User: This 65-residue minibinder is aimed at a hydrogenase maturation protease from Alphaproteobacteria. How does it sit?

Target: MLATRPETTPPSPVREILVLGIGNSIMSDDGVGPALADALGEAEMRHVRCVDGGTCGLALLPHIEAADGVVVLDALRLGKAPGAVTVLEGDDMDRALRGVKSTAHEVALADLLDAARATGRLPERRAIVGVEPQVVTIGTELSVPVAAAMPRGMAAATTLIERWTS

Starting design: MSFLEKVEIQAKHIIFSIEEVLRPVDENPPDDEDDREEQIEIVIEFIFEELRKFIDFIKEEIKNQ

This is the structural model for those sequences.
């Protein structure tokens, strides 16, 4: 007599990764998220939709809920050297968005993720690629170390996407 | 989430975003008058765009009721 083994269910195929740049483009390094999303959008990667989410309004909620994975691009204060790139996934991402120094758009995104979780539509594949800011004041230019971090930020996002779509 | 709950949450986030850009205008204005004028123009345009996004959000939520 052989018991049937429970079948393992493979992860659902990824059809769409949402790349969401958040931040305020008139606040110097706080614009790095949208800048990264624009740069990644130029690659026209298959299965990837790059969006400038700006200050992160509730209109983004259906897009988050529909995505098979979400990569958030943001200026994230973790107490590292300016321009440092950090990747946080899943619950680690969620906790970082509600840190002591969180910006308006980070709090807004955290609220969207909570809403998606409450309805069972929070993507399991979610990560933030954070760039440590140097200058956050009114201005449209990135600081030298944050601008220099752009290739590393793009590479981190690409690595996540490639891992999720392979 | 109800329609009014969504509107309240969206309004709080918009106010927070506006406060973040207004703080340096209040606390650390440029000395140069031309730089101060340029800063004010940038901030006003940002506020107009946030309010336009809020209006667009409300219009879409009404359509979806």
């Amino acid at each position: 007599m052989l018991a049937t083994r429970p079948e393992t269910t493979p992860p659902s195929p990824v059809r769409e990764i949402l790349v969401l740049g958040i931040g305020n483009s008139i606040m110097s390094d706080d614009g790095v998220g949208p800048a990264l999303a624009d740069a990644l959008g130029e690659a026209e990667m298959r299965h990837v939709r790059c969006v400038d989410g700006g200050t992160c309004g509730l209109a983004l909620l259906p897009h988050i809920e529909a995505a098979d994975g979400v990569v958030v691009l943001d200026a994230l204060r973790l107490g590292k050297a300016p321009g440092a790139v950090t990747v946080l996934e899943g619950d680690d991402m969620d906790r970082a968005l509600r840190g002591v120094k969180s910006t308006a758009h980070e709090v807004a995104l955290a609220d969207l993720l909570d809403a998606a979780r409450a309805t069972g539509r929070l993507p399991e594949r979610r990560a933030i690629v954070g760039v440590e800011p140097q200058v956050v004041t009114i201005g449209t230019e990135l600081s030298v170390p944050v601008a220099a971090a752009m290739p590393r930020g793009m590479a981190a996002a690409t690595t996540l996407i490639e891992r999720w779509t392979s | 989430m109800s329609f009014l709950e969504k509107v309240e949450i969206q309004a709080k986030h918009i106010i927070f975003s506006i406060e973040e850009v207004l703080r340096p205008v209040d606390e650390n204005p440029p000395d140069d008058e031309d730089d101060r004028e340029e800063q004010i123009e940038i901030v006003i345009e940002f506020i107009f765009e946030e309010l336009r996004k809020f209006i667009d959000f409300i219009k879409e939520e009404i359509k979806n009721q």

Reply: Two binder helices lie against the target. In the first, His13 hydrogen-bonds to target Asp111, and Glu20 to the backbone of target Ala104. In the second, Phe46 rests on target Asn24, Ile26 and Thr55. Target Leu58 and Ile138 mark opposite ends of the site. All structures and binding effects here are computed, not measured.

User: With that as the template, what do F46Y and F57V do?

Reply: They are predicted to weaken binding. Tyr46 gains a hydrogen bond to target Asn24 but leaves Thr55, while the smaller Val57 hardly reaches target Leu58. The new bond apparently cannot offset the lost packing.

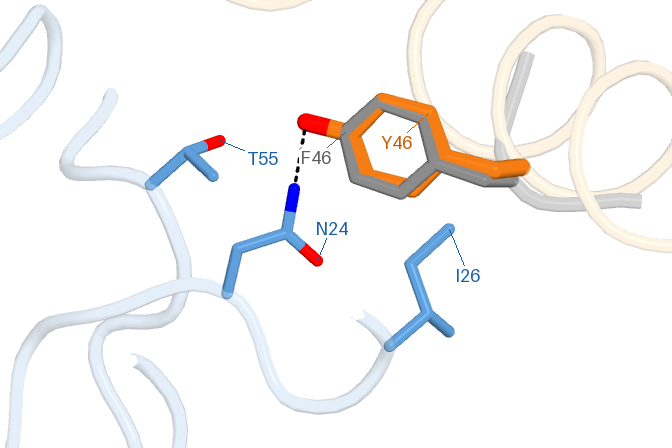
F46Y is shown with target Asn24, Ile26 and Thr55, with the old side chain gray, the new one orange and target residues blue. The close-ups each come from a single predicted structure, whose polar contacts are dashed; some don't hold up in repeat predictions, and the text doesn't count them.

User: And F46H with F57Y?

Reply: Predicted binding weakens, so the template stays. Tyr57 keeps target Leu58 and adds Ala59, but His46 retains only target Ile26. Its smaller, polar ring may cover this patch less well.

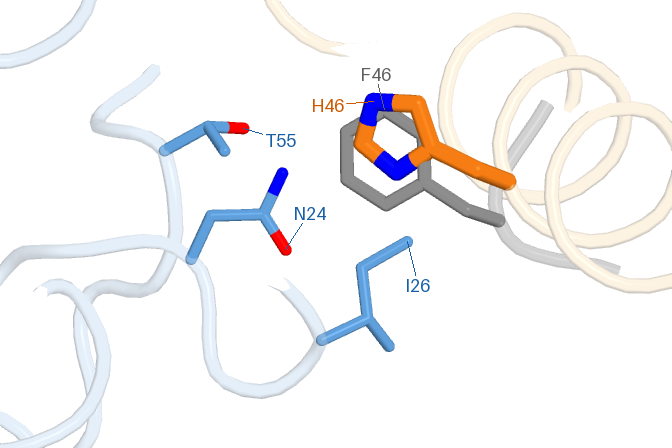
F46H is shown beside target Asn24, Ile26 and Thr55.

User: What about P24V and I42L?

Reply: This mutant is predicted to strengthen binding and becomes the template. Binder Pro24 touched only target Ile138, whereas valine also reaches Met27 and Thr137. Leu42 keeps target Ile26 and adds Ile138 and Thr140. Broader nonpolar packing on these loops probably helps, though the credit cannot be divided.

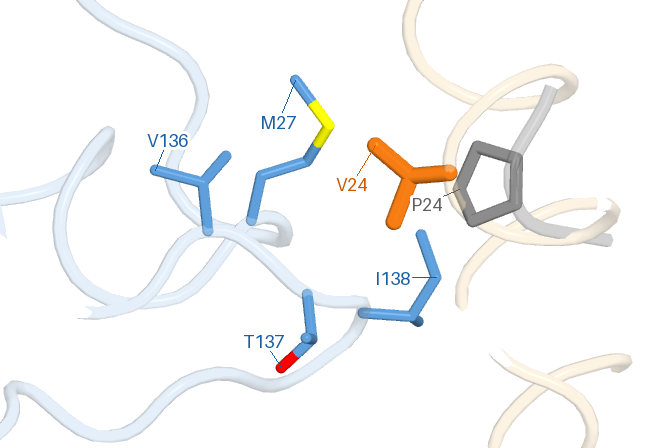
P24V appears with target Met27, Val136, Thr137 and Ile138.

User: Then I14T and Q39V?

Reply: Binding is predicted to strengthen, and both substitutions join the template. Binder position 14 makes no lasting target contact either way, and Val39 lies against target Ile138 as glutamine did. Valine may suit that nonpolar neighbor better, but the contacts don't explain the gain.

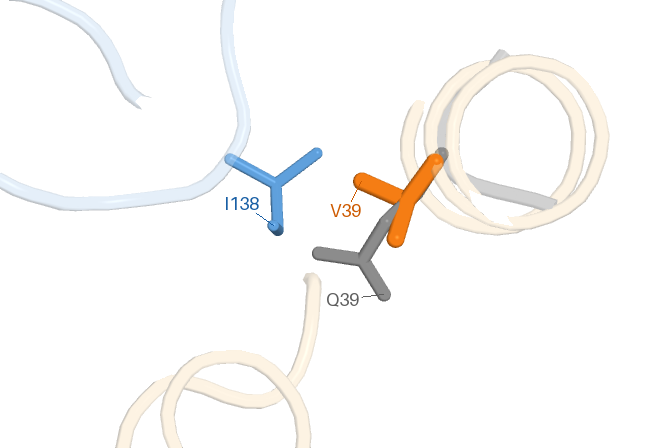
Q39V is drawn next to target Ile138.

User: How do Q10E and S17Q fare?

Reply: They are predicted to weaken binding. Glu10 keeps the hydrogen bond to target Leu58's backbone, and Gln17 adds one to Ala104's. However, binder His13 abandons target Ala108 and Asp111 for Thr55 and Cys56, possibly a poor trade.

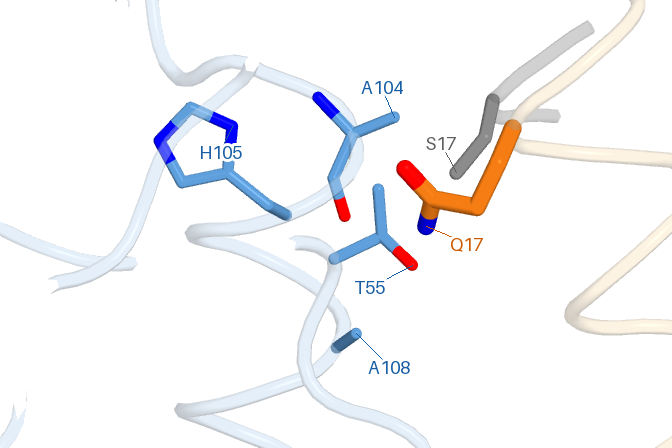
S17Q is shown with target Thr55, Ala104, His105 and Ala108.

User: What happens with E20K and E50D?

Reply: Predicted binding weakens sharply. Asp50 still hydrogen-bonds to target Thr55, without packing against it. Lys20 loses the bond to target Ala104's backbone and only grazes that region. A backbone NH needs an acceptor, which glutamate offers and lysine cannot.

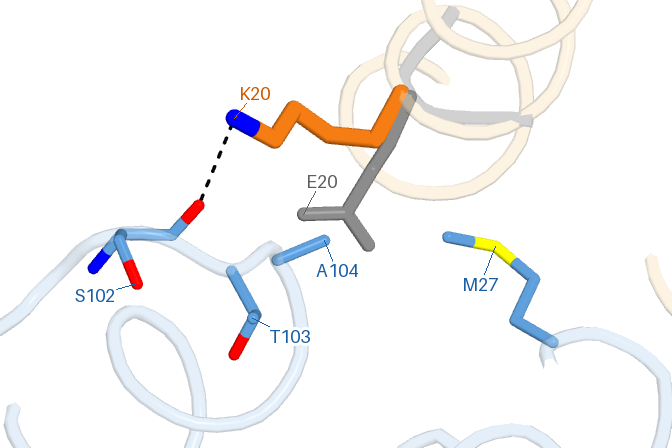
E20K appears beside target Met27, Ser102, Thr103 and Ala104.

User: And V21H with E50V?

Reply: The pair is predicted to weaken binding greatly, and no reliable pose emerges. In the template, Val21 nestles against target Ile26 and Met27, while Glu50 bonds to target Thr55. Histidine may fit that nonpolar spot badly, and valine's side chain cannot hydrogen-bond.

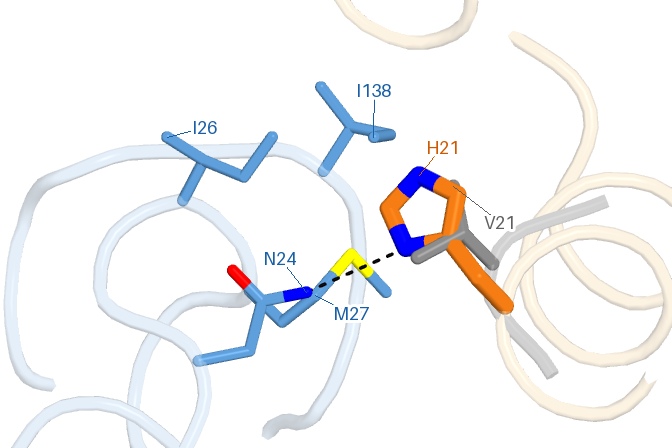
V21H is drawn with target Asn24, Ile26, Met27 and Ile138.

User: What do Q10G and F46A do?

Reply: A large weakening of binding is predicted. Gly10 loses the hydrogen bond to target Leu58, and Ala46 keeps Ile26 but no longer reaches Asn24 or Thr55. Removing so much side chain probably leaves gaps.

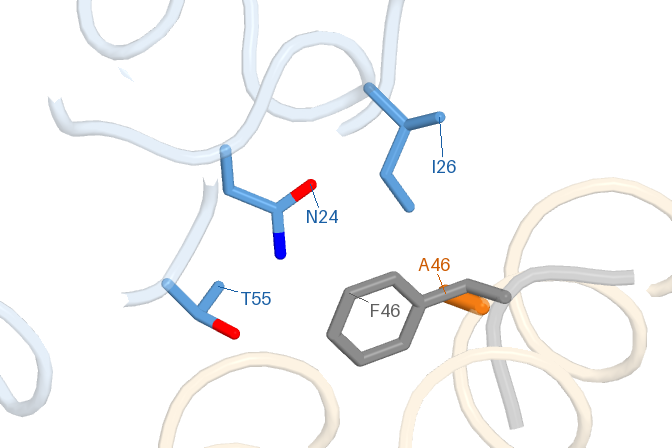
F46A is shown near target Asn24, Ile26 and Thr55.

User: How about K6L and F16L?

Reply: Predicted binding is essentially unchanged, and the template stays. Leu6 touches target Leu58 as lysine did, while Leu16 keeps target Val107 but gives up Ala104. Both positions seem to tolerate leucine, unless opposing effects cancel.

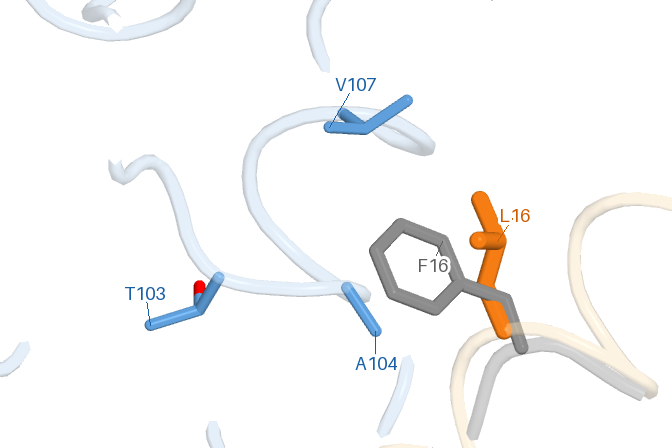
F16L appears with target Thr103, Ala104 and Val107.

User: And S17I with F57I?

Reply: These are predicted to weaken binding. Ile17 adds target Ala104 to serine's Thr55 contact, but Ile57 loses target Ala59, keeping Leu58. Binder Val21 and Leu42 also slip off target Ile26, suggesting a shifted fit.

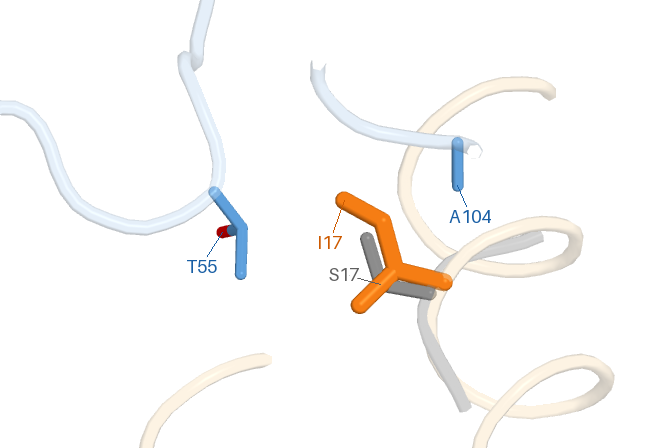
S17I is drawn beside target Thr55 and Ala104.

User: What comes of E20P and V43A?

Reply: Binding is predicted to weaken substantially. Pro20 loses target Thr103 and Ala104, hydrogen bond included, and may distort the helix. Ala43 only brushes target Ile138, where valine was in firm contact.

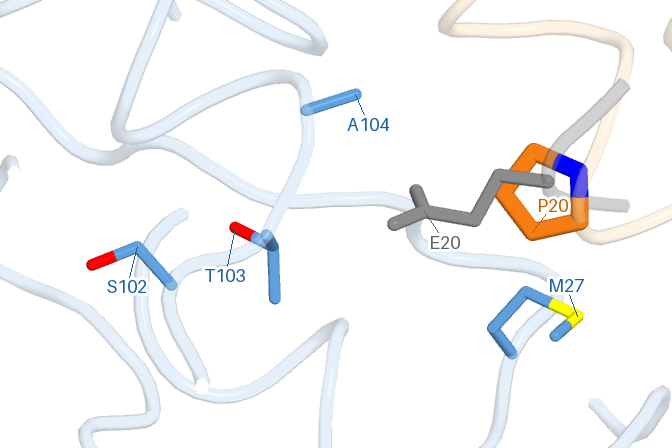
E20P is shown with target Met27, Ser102, Thr103 and Ala104.

User: What about K6E and E20V?

Reply: The mutant is predicted to weaken binding severely. Glu6 scarcely meets target Leu58. Val20 keeps target Met27 but loses Thr103 and Ala104, being short and unable to accept the backbone hydrogen bond.

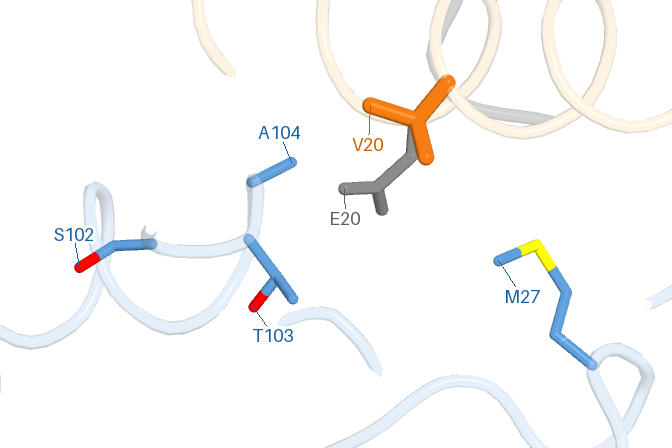
E20V appears near target Met27, Ser102, Thr103 and Ala104.

User: How does E20R do alongside F46Y?

Reply: Predicted binding weakens steeply. Arg20 forms a salt bridge with target Asp30 but loses Ala104, and Tyr46 again trades target Thr55 for a bond to Asn24. Binder His13 also leaves target Asp111. The new polar contacts seem poor replacements for the old.

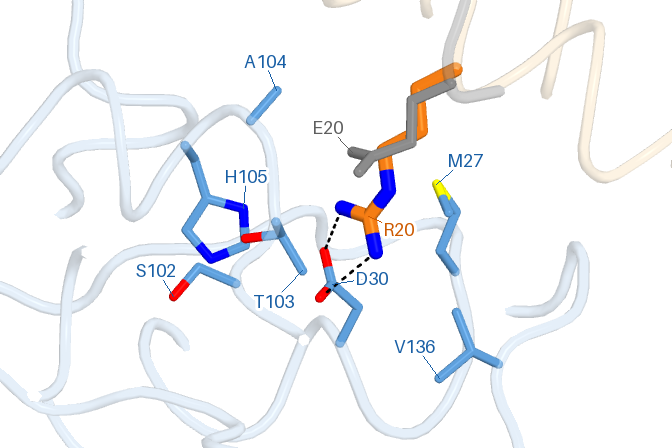
E20R is drawn with target Met27, Asp30, Ser102, Thr103, Ala104, His105 and Val136.

User: And N28T with L42V?

Reply: They are predicted to weaken binding. Thr28, in the binder's loop, touches target Thr137 as asparagine did. Val42 keeps target Ile26 but falls short of Ile138 and Thr140, suggesting that leucine's reach matters.

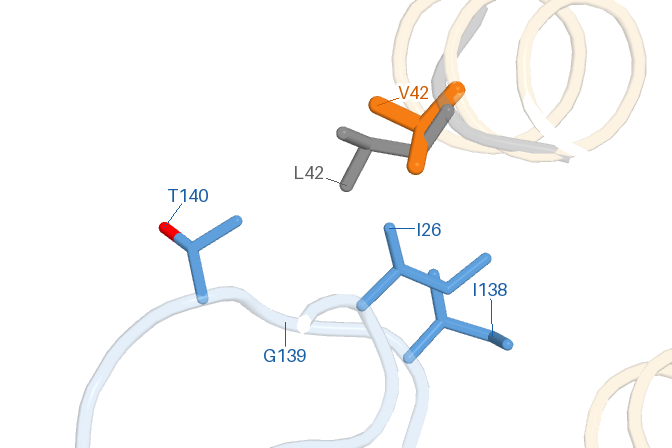
L42V is shown beside target Ile26, Ile138, Gly139 and Thr140.

User: What do F46I and E50S give?

Reply: The prediction is a marked weakening of binding. Ile46 holds only target Ile26, and Ser50 seems too short to engage the target. Both positions thus lose target Thr55.

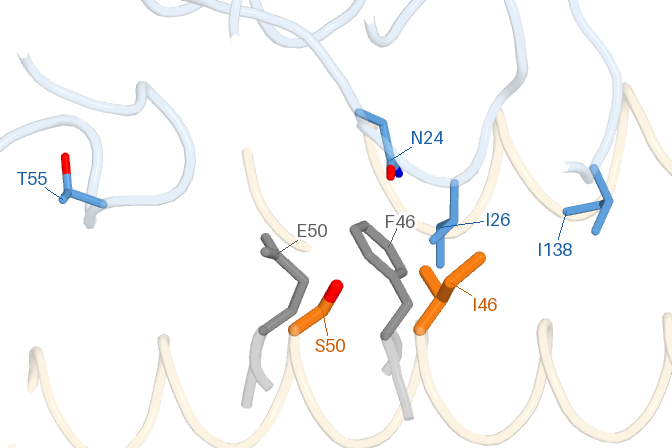
F46I and E50S appear with target Asn24, Ile26, Thr55 and Ile138.

User: How about S17P and E19L?

Reply: Little change in binding is predicted, so the template stays. Pro17 keeps target Thr55 and adds Ala104, while position 19 remains clear of the target. Binder Phe16 loses target Ala104 and Val107, so gains and losses may balance.

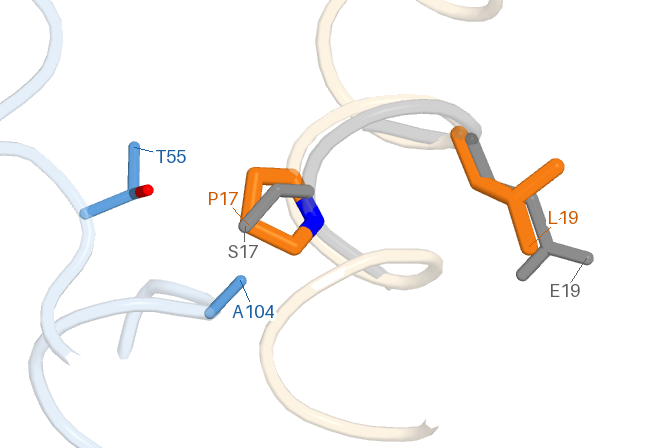
S17P and E19L are drawn with target Thr55 and Ala104.

User: And E20Y with N28P?

Reply: Together they are predicted to weaken binding drastically. Tyr20 retains only target Met27, forfeiting the Ala104 hydrogen bond, and Pro28 loses target Thr137. Aromatic bulk appears not to replace glutamate's carboxylate.

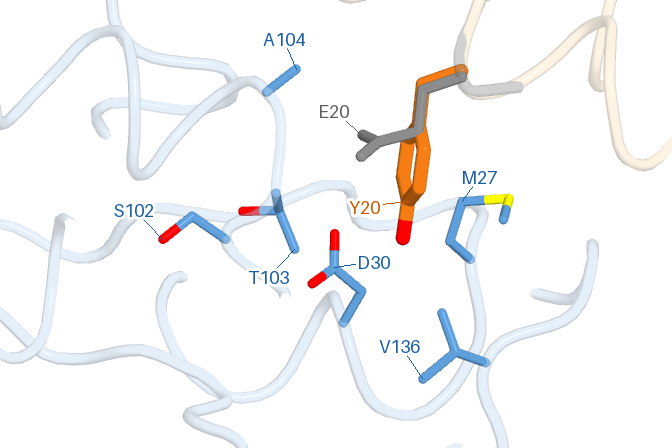
E20Y is shown with target Met27, Asp30, Ser102, Thr103, Ala104 and Val136.

User: Which design comes out best, and what does this target want?

Reply: The template carrying I14T, P24V, Q39V and I42L is predicted to bind far more strongly than the start, with a confidently modelled interface.

Best design: MSFLEKVEIQAKHTIFSIEEVLRVVDENPPDDEDDREEVIELVIEFIFEELRKFIDFIKEEIKNQ

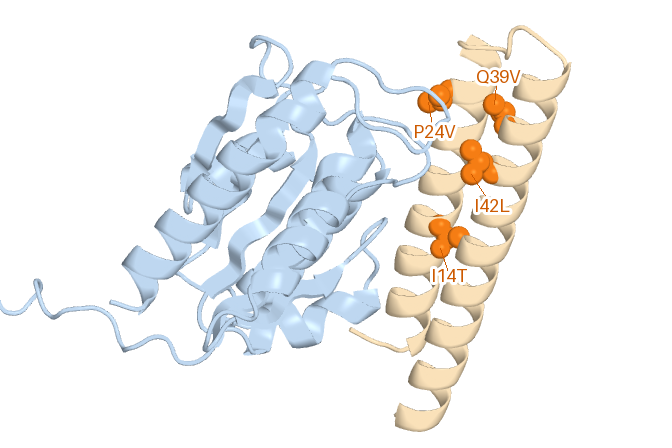
The whole complex shows the target pale blue, the binder pale orange and the substituted side chains as orange spheres.

The predictions favor aliphatic side chains against the target loops bearing Ile26, Met27 and Ile138: valines at binder positions 21, 24, 39 and 43, and leucine at 42. They favor phenylalanine at 46, since every replacement loses packing on target Thr55, and a large ring at 57 beside target Leu58.

Among polar contacts, they favor binder Glu20 bonding to target Ala104's backbone, with Glu50 on target Thr55, Gln10 on target Leu58's backbone and His13 on target Asp111. Every mutant altering position 20 loses its bond and is predicted to bind much more weakly. Binder positions 6, 16, 17 and 19 look more accommodating.

The predictions argue against replacing Glu20, shrinking the side chains at binder positions 42, 43, 46 or 50, or trading established packing for a new hydrogen bond. Because substitutions come in pairs, each single-position preference remains an inference.